Nanobody substitutions against a LytTR-type protein

The target is an HTH LytTR-type domain-containing protein from Hymenobacter, possibly a single domain of it: MRLAEVWLFEISGSYTQIYFDQHRPLIPRTLQHLEQRLDGRVFFRANRQQIINLNWVESIEPWFSNTLKIRLRGGPEVEVSRQQSGRFRELLSL

The starting nanobody is: QVQLVESGGGLVQAGGSLRLSCAASGSFKGISEMGWYRQAPGKQREVVATSYLRHPDYYADSVKGRFTISRDNDKNTVDLQMNNLKPEDTADYYCRALAELAWGTYRYYWGQGTQVTVSS

Folding the sequences together gives this model.
């Protein structure tokens, strides 16, 4: 598994679920740990539950309560939290 | 809609150079980000380099020091100068741009790609 193929990390109970192709393995690492080690130009902490791969982002639109709705390739949607929206806009020059 | 057209791909010997170019056209308020991605056979598309409006350009570790991205915001073009090419750089190269279509609404667009083949 290459990091470039991962499009989502998501909290699943005590584990983090990795999404690449059709595979959904679990790892015993927190999103905080992953966020500190992953390349922040490629992976972005969208909210408390999810880290997304920016290379999979298809569209971005305003959403409720000063959040952003992100659609990833293949249809999944992710909300960028209010706390993270400013950094997201700065990173992508929005 | 927005269209991206790449050019500059081809066959080159290892150690050689190529310059890729991409032009954005169509209906949009502006382009916030432009970049180059590549896809080798059997692999997922990966970022090569990204040009941002307000912070330093990004380069994948595998191309740092060899590739240079440059952007012309007036023409909405982005180029990738590829020096000291290696066989592992062989891939389809794609341009990607983040276009603002309406206030606050952005969409990524992809070009059709240009093939780069590096022979030993």
């Amino acid at each position: 598994m290459r990091l470039a193929e991962v499009w989502l990390f998501e909290i699943s109970g005590s584990y983090t679920q990795i999404y690449f192709d059709q595979h959904r393995p679990l790892i015993p690492r927190t999103l905080q740990h992953l966020e500190q080690r992953l390349d922040g130009r490629v992976f972005f902490r969208a909210n408390r539950q999810q880290i997304i791969n920016l290379n999979w982002v298809e569209s971005i639109e305003p959403w409720f309560s000063n959040t952003l709705k992100i659609r990833l390739r293949g249809g999944p949607e992710v909300e960028v939290s209010r706390q993270q929206s400013g950094r997201f806009r700065e990173l992508l020059s929005l | 809609q927005v269209q991206l057209v790449e050019s500059g791909g081809g066959l080159v010997q290892a150690g050689g150079s190529l310059r890729l170019s991409c032009a954005a056209s169509g209906s949009f308020k502006g382009i916030s980000e432009m970049g180059w991605y590549r896809q080798a056979p059997g692999k997922q598309r990966e970022v090569v380099a990204t040009s941002y409006l307000r912070h330093p350009d990004y380069y994948a570790d595998s191309v740092k020091g060899r590739f240079t991205i440059s952007r012309d915001n007036d023409k909405n073009t982005v180029d990738l100068q590829m020096n000291n090419l290696k066989p592992e750089d062989t891939a389809d190269y794609y341009c990607r741009a983040l276009a603002e279509l309406a206030w606050g609404t952005y969409r990524y667009y992809w070009g059709q790609g240009t093939q780069v083949t590096v022979s030993s």

The site includes the target's Glu58–Pro62 strand, the preceding Leu54–Val57 loop, Arg41, Val42 and the C-terminal Arg89–Leu94 stretch. All structures and outcomes are computed predictions, untested by experiment. Each trial changes the nanobody in the best design so far and is compared with that design.

Trial 1. Problem: Does Tyr106→Phe make this a weaker binder? Solution: Not weaker, just about equivalent in prediction, so tyrosine stays. Either CDR3 residue pairs its backbone with target Ile60 and rests against Ile60 and Leu94, suggesting that the hydroxyl is dispensable.

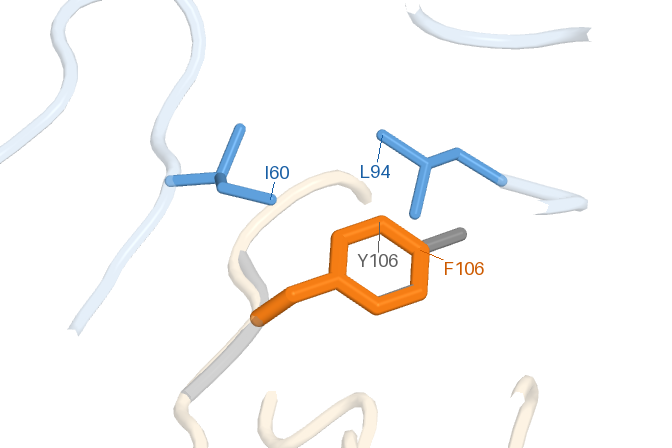
Tyr106→Phe, with the old side chain gray, the new one orange, and target Ile60 and Leu94 blue. Throughout, dashed lines are the polar contacts of just the one model drawn; the discussion ignores those that don't recur across predictions.

Trial 2. Problem: Would Arg54→Lys, Tyr58→Lys, Arg96→Leu and Gly104→Val be a step backward? Solution: Yes, predicted binding worsens greatly. Beforehand, Arg54 meets the target's tail, Tyr58 lies against target Arg41 and Val42, Arg96 hydrogen-bonds to target Asn55, and Gly104 grazes the strand. The variant has no reliable placement. Losing Arg96's bond or bringing lysine near positive Arg41 could hurt, but neither is isolated.

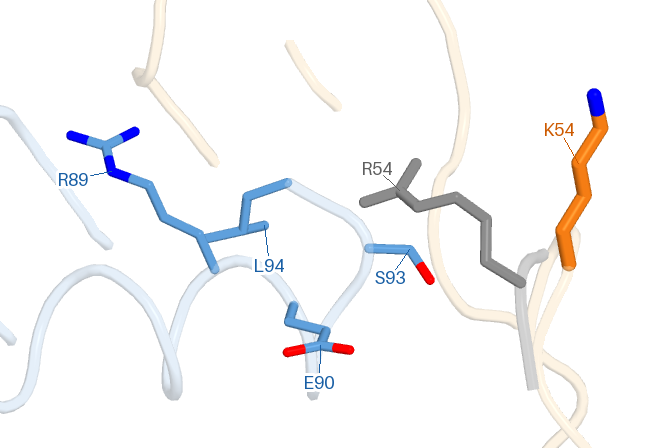
Arg54→Lys, overlaid on the earlier pose, near target Ser93 and Leu94.

Trial 3. Problem: Does the Arg54→Gly variant hold the target as well as before? Solution: Yes, about as well in the model, and arginine stays. This CDR2 position loses its contact with target Ser93 and its hydrogen bond to Leu94's backbone. Neighbours may compensate: binder Tyr52 reaches target Leu92, and binder Leu53's backbone bonds to Ser93.

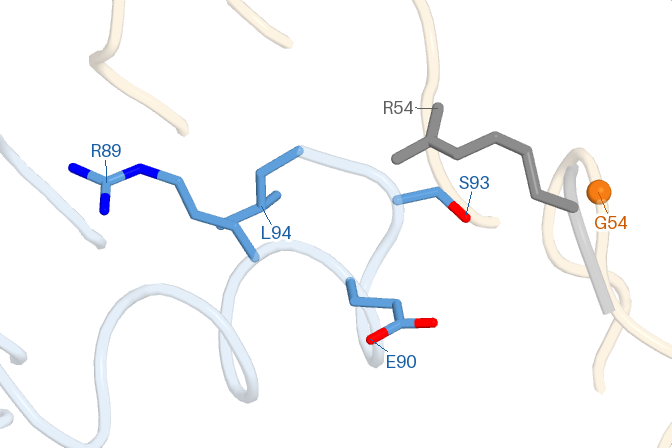
Arg54→Gly near target Ser93 and Leu94.

Trial 4. Problem: What should Arg54→Gln do to binding strength? Solution: Next to nothing is predicted, and it is not kept. Glutamine only brushes target Ser93 and drops the Leu94 bond, while binder His55 gains contact with target Glu90. Positive charge seems unnecessary here.

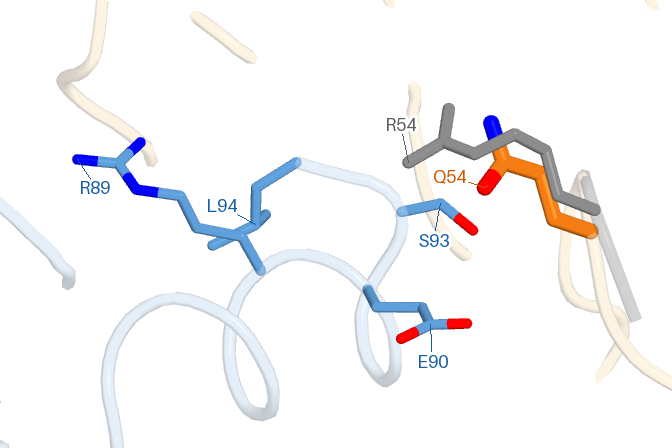
Arg54→Gln near target Glu90, Ser93 and Leu94.

Trial 5. Problem: Does Arg96→His weaken the binder? Solution: Yes, it is predicted to be far weaker. This CDR3 arginine hydrogen-bonds to the backbone of target Asn55, whereas the variant cannot be placed with confidence. Histidine may be too short to supply that bond.

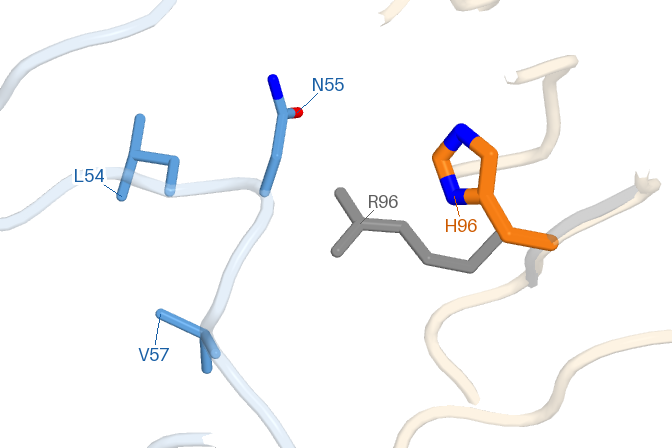
Arg96→His, overlaid on the earlier pose, near target Leu54, Asn55 and Val57.

Trial 6. Problem: Would Tyr106→Pro be a setback? Solution: Yes, modelled binding worsens sharply, and no dependable arrangement emerges. Proline lacks both a backbone NH and an aromatic ring, so it plausibly disrupts pairing with target Ile60 and packing against Ile60 and Leu94.

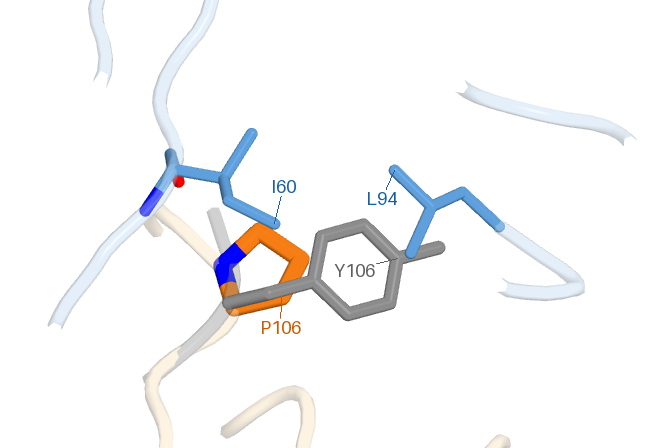
Tyr106→Pro, overlaid on the earlier pose, near target Ile60 and Leu94.

Trial 7. Problem: With Arg54→Gln, His55→Trp, Thr105→Tyr and Tyr106→Leu, does the nanobody hold on as well? Solution: No, its predicted hold is far poorer, and its placement is uncertain. Gln54 is tolerated alone, so suspicion falls on added bulk beside target Leu91 (position 55) or the strand (105), or on losing the ring against target Ile60.

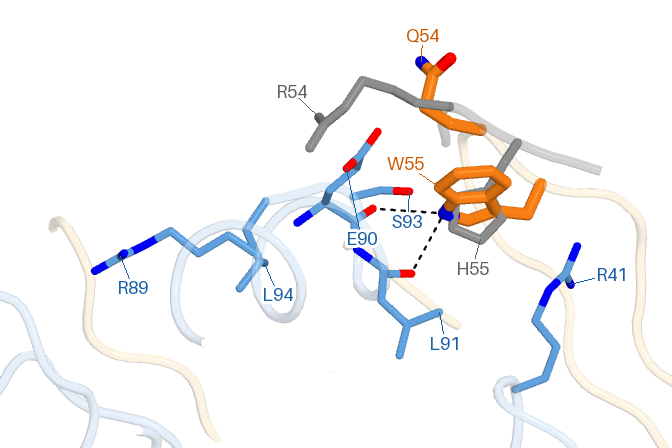
His55→Trp and Arg54→Gln near target Arg41, Leu91 and Ser93.

Trial 8. Problem: What would you expect from Tyr106→Val? Solution: Weaker binding is predicted. Valine keeps the backbone bond to target Ile60 and the Leu94 contact but stops packing against Ile60. It is probably too small to cover both hydrophobic residues as either aromatic ring does.

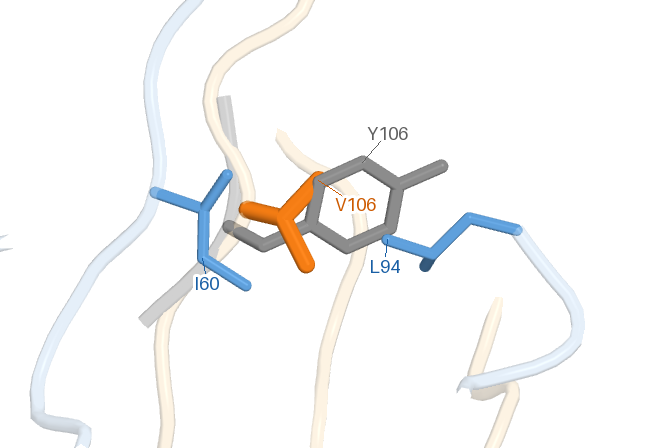
Tyr106→Val near target Ile60 and Leu94.

Trial 9. Problem: Does His55→Leu make a weaker binder? Solution: Not weaker but stronger in prediction, and it is carried forward. This CDR2 position gives up a hydrogen bond to target Leu91's backbone but still nestles against that residue, where a nonpolar partner may fit better. Binder Tyr52 also reaches target Arg41, while Arg96 adds packing with target Asn55 and a bond to Val57's backbone.

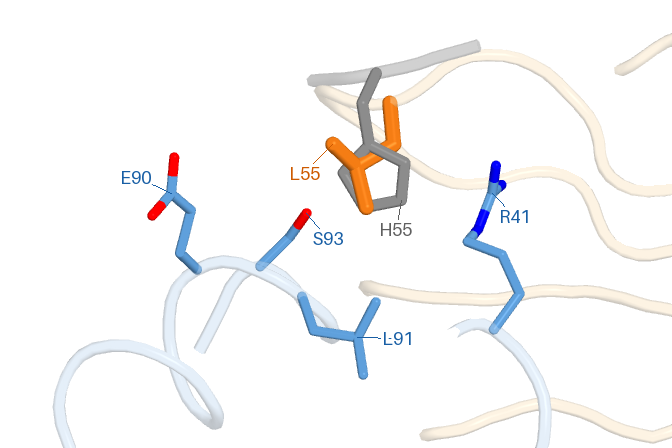
His55→Leu near target Arg41, Glu90 and Leu91.

Trial 10. Problem: Would Glu33→Val be a step backward? Solution: No, a predicted step forward, and it is kept. In CDR1, glutamate hardly reaches target Leu92, whereas valine settles against it, probably suiting that hydrophobic side chain better than a charge does. Binder Arg96 also regains its bond to target Asn55's backbone.

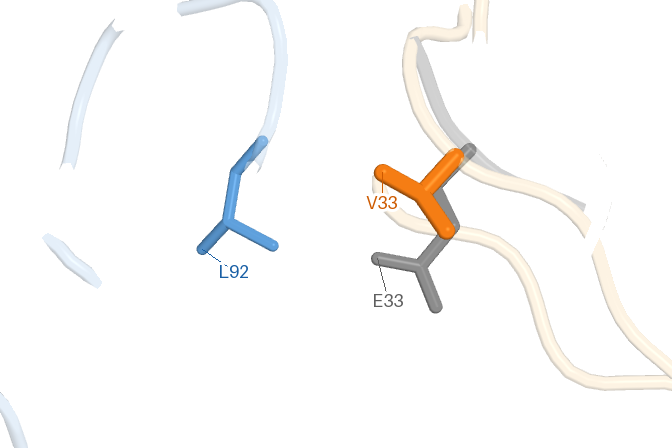
Glu33→Val near target Leu92.

Trial 11. Problem: Does the Ser32→Asn variant hold on as well as before? Solution: Yes, and even better in the model, so it is kept. This CDR1 residue still touches target Ser93, but its hydrogen bond moves from the backbone of Leu92 to that of Ser93, perhaps a better geometry for the longer amide. Binder Leu55 adds contact with target Glu90.

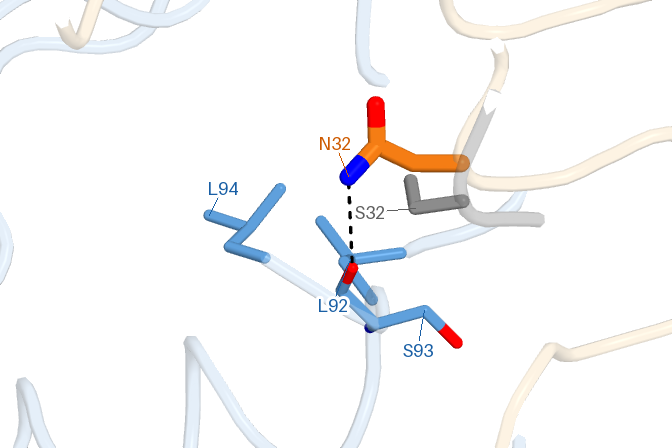
Ser32→Asn near target Leu92, Ser93 and Leu94.

Trial 12. Problem: What should Lys29→Asn, Arg54→Ile, Ala99→Pro and Tyr108→Phe do to binding? Solution: They are expected to weaken it greatly. Phe108 preserves the contacts with target Val57 and Glu58, Ile54 merely skims the tail, and positions 29 and 99 make no lasting contact before or after. Binder Tyr37 leaves target Trp56, although Arg96 gains contacts with target Leu54 and Asn55. Proline might distort CDR3, but the contacts do not settle the cause.

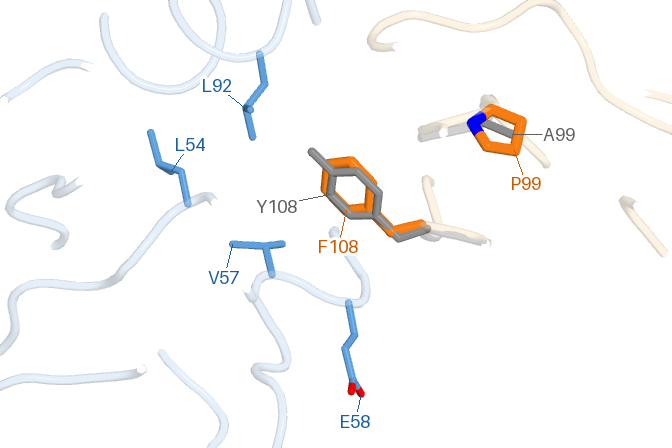
Tyr108→Phe and Ala99→Pro near target Val57, Glu58 and Leu92.

Trial 13. Problem: Do Tyr52→Thr, Arg96→Tyr, Leu98→Tyr and Thr105→Ser weaken the binder? Solution: Yes, it is computed to be far weaker, with no trustworthy pose. Beforehand, Tyr52 touches target Leu91, Leu98 touches target Ile60, and Arg96 bonds to the target loop. Losing arginine is a likely contributor, given trial 5, though the others may share the blame.

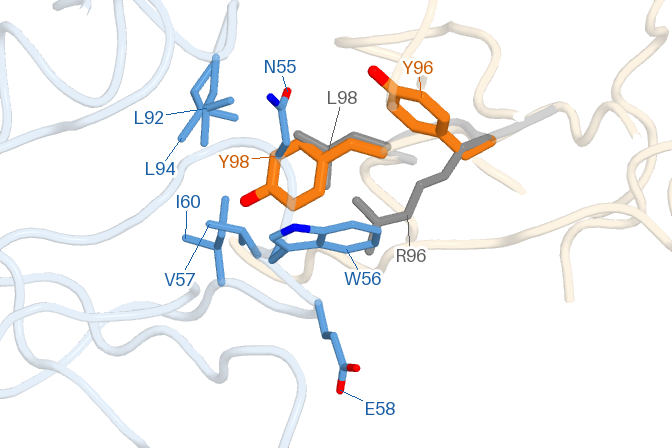
Leu98→Tyr and Arg96→Tyr, overlaid on the earlier pose, near target Asn55, Val57 and Ile60.

Trial 14. Problem: Would Tyr58→Asn, Leu101→Ile, Trp103→Pro and Thr105→His be a setback? Solution: No, predicted binding improves, and all four are kept. In CDR3, His105 lies against target Glu61 and Pro62, which threonine only grazes, while positions 101 and 103 still lack stable contacts. Asn58 largely withdraws from target Arg41 and Val42, and binder Tyr37, Tyr52 and Leu55 lose some packing. Histidine's broader ring may outweigh these losses, but it is not tested alone.

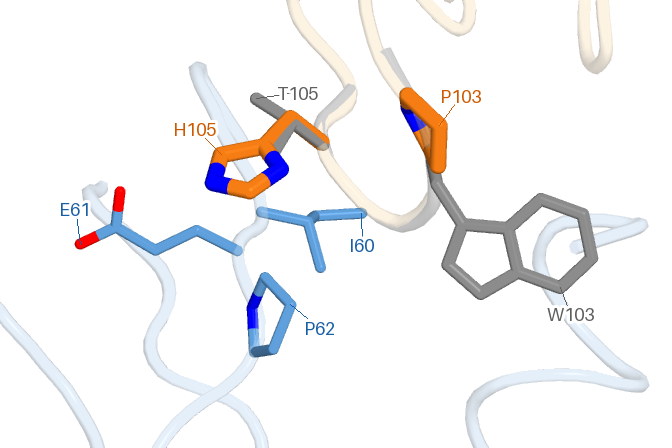
Thr105→His and Trp103→Pro near target Ile60, Glu61 and Pro62.

Trial 15. Problem: Does the Leu98→Trp variant hold on as well? Solution: No, far less well, according to the prediction. This CDR3 residue leaves target Ile60 for Ser93 and Leu94 and bonds to Leu92's backbone. Despite some gains elsewhere, binder Asn32 and Tyr37 lose their bonds to target Ser93 and Asn55, suggesting that the bulky indole shifts the interface.

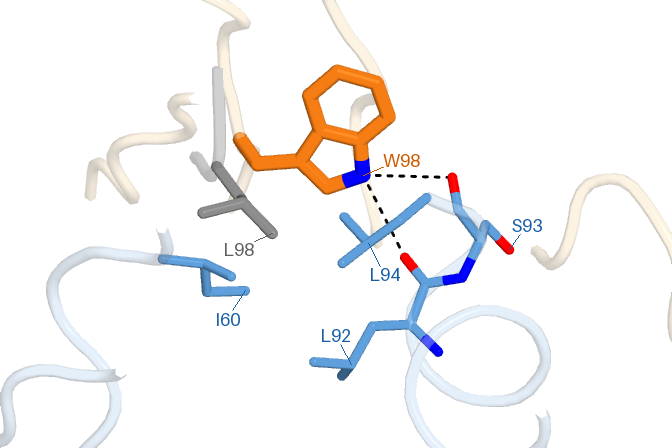
Leu98→Trp near target Ile60, Leu92, Ser93 and Leu94.

Trial 16. Problem: What, if anything, should Arg54→Thr do to binding? Solution: Little change is predicted, so arginine stays. Threonine forfeits the bonds to the backbone of target Ser93 and Leu94 and only brushes Glu90 and Ser93. Those bonds again appear to contribute little.

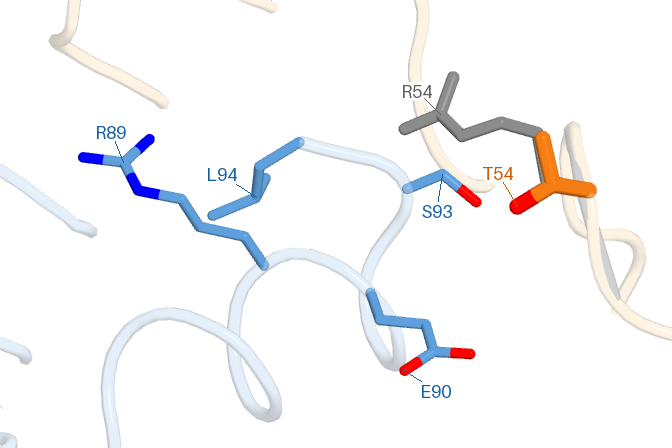
Arg54→Thr near target Glu90, Ser93 and Leu94.

Trial 17. Problem: Do Leu53→Phe, Asn58→Asp, Arg96→Thr and Arg107→Lys make a weaker binder? Solution: Yes, far weaker in the model. Phe53 keeps its backbone bond to target Ser93 but loses the packing, Asp58 meets target Arg41, and position 107 stays marginal. Thr96 loses the bonds to target Asn55 and Val57, binder Tyr37 and Arg45 leave target Trp56, and Arg45 approaches the like-charged target Arg73. Release of the loop is a plausible cause, though no substitution is isolated.

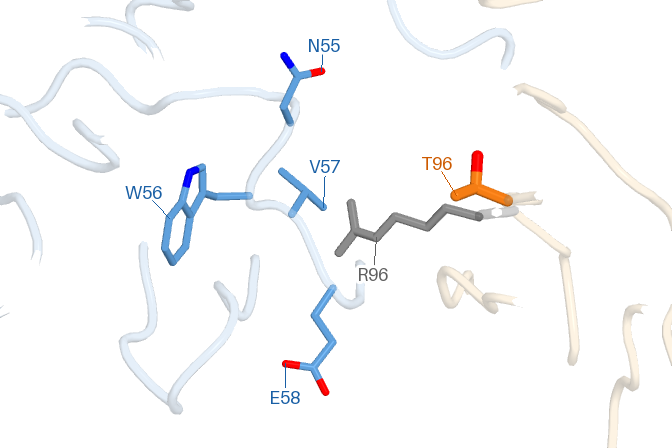
Arg96→Thr near target Asn55, Trp56 and Val57.

The best design overall, from trial 14, is predicted to bind far better than the start. It carries Ser32→Asn, Glu33→Val, His55→Leu, Tyr58→Asn, Leu101→Ile, Trp103→Pro and Thr105→His: QVQLVESGGGLVQAGGSLRLSCAASGSFKGINVMGWYRQAPGKQREVVATSYLRLPDNYADSVKGRFTISRDNDKNTVDLQMNNLKPEDTADYYCRALAEIAPGHYRYYWGQGTQVTVSS

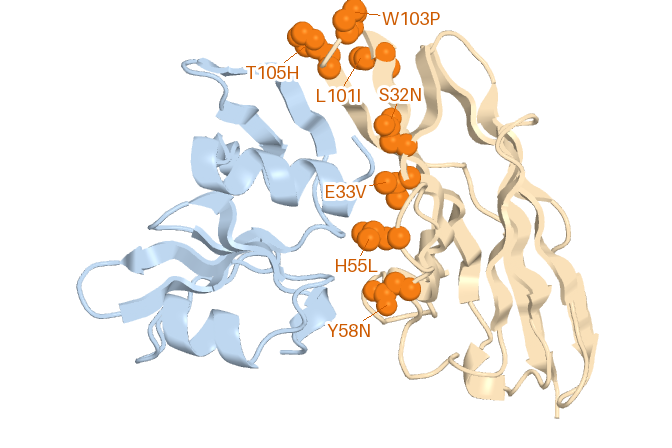
The final complex, with the target pale blue, the binder pale orange, and side chains that differ from the start as orange spheres.

The predictions favor a binder that engages the target's loop, strand and C-terminal stretch together. At the loop, they favor a long hydrogen-bond donor, Arg96, reaching the backbone of target Asn55 and Val57, with framework Tyr37, Arg45 and Trp110 around target Trp56. Along the strand, they favor backbone pairing through binder positions 106 and 108, an aromatic ring at 106, leucine at 98 and possibly histidine at 105. At the C-terminal stretch, they favor nonpolar Val33 and Leu55 against target Leu92 and Leu91, with Asn32 bonding to target Ser93. Binder position 54 tolerates varied side chains. The changes to avoid are replacing Arg96, enlarging position 98 to tryptophan, and putting valine or proline at 106.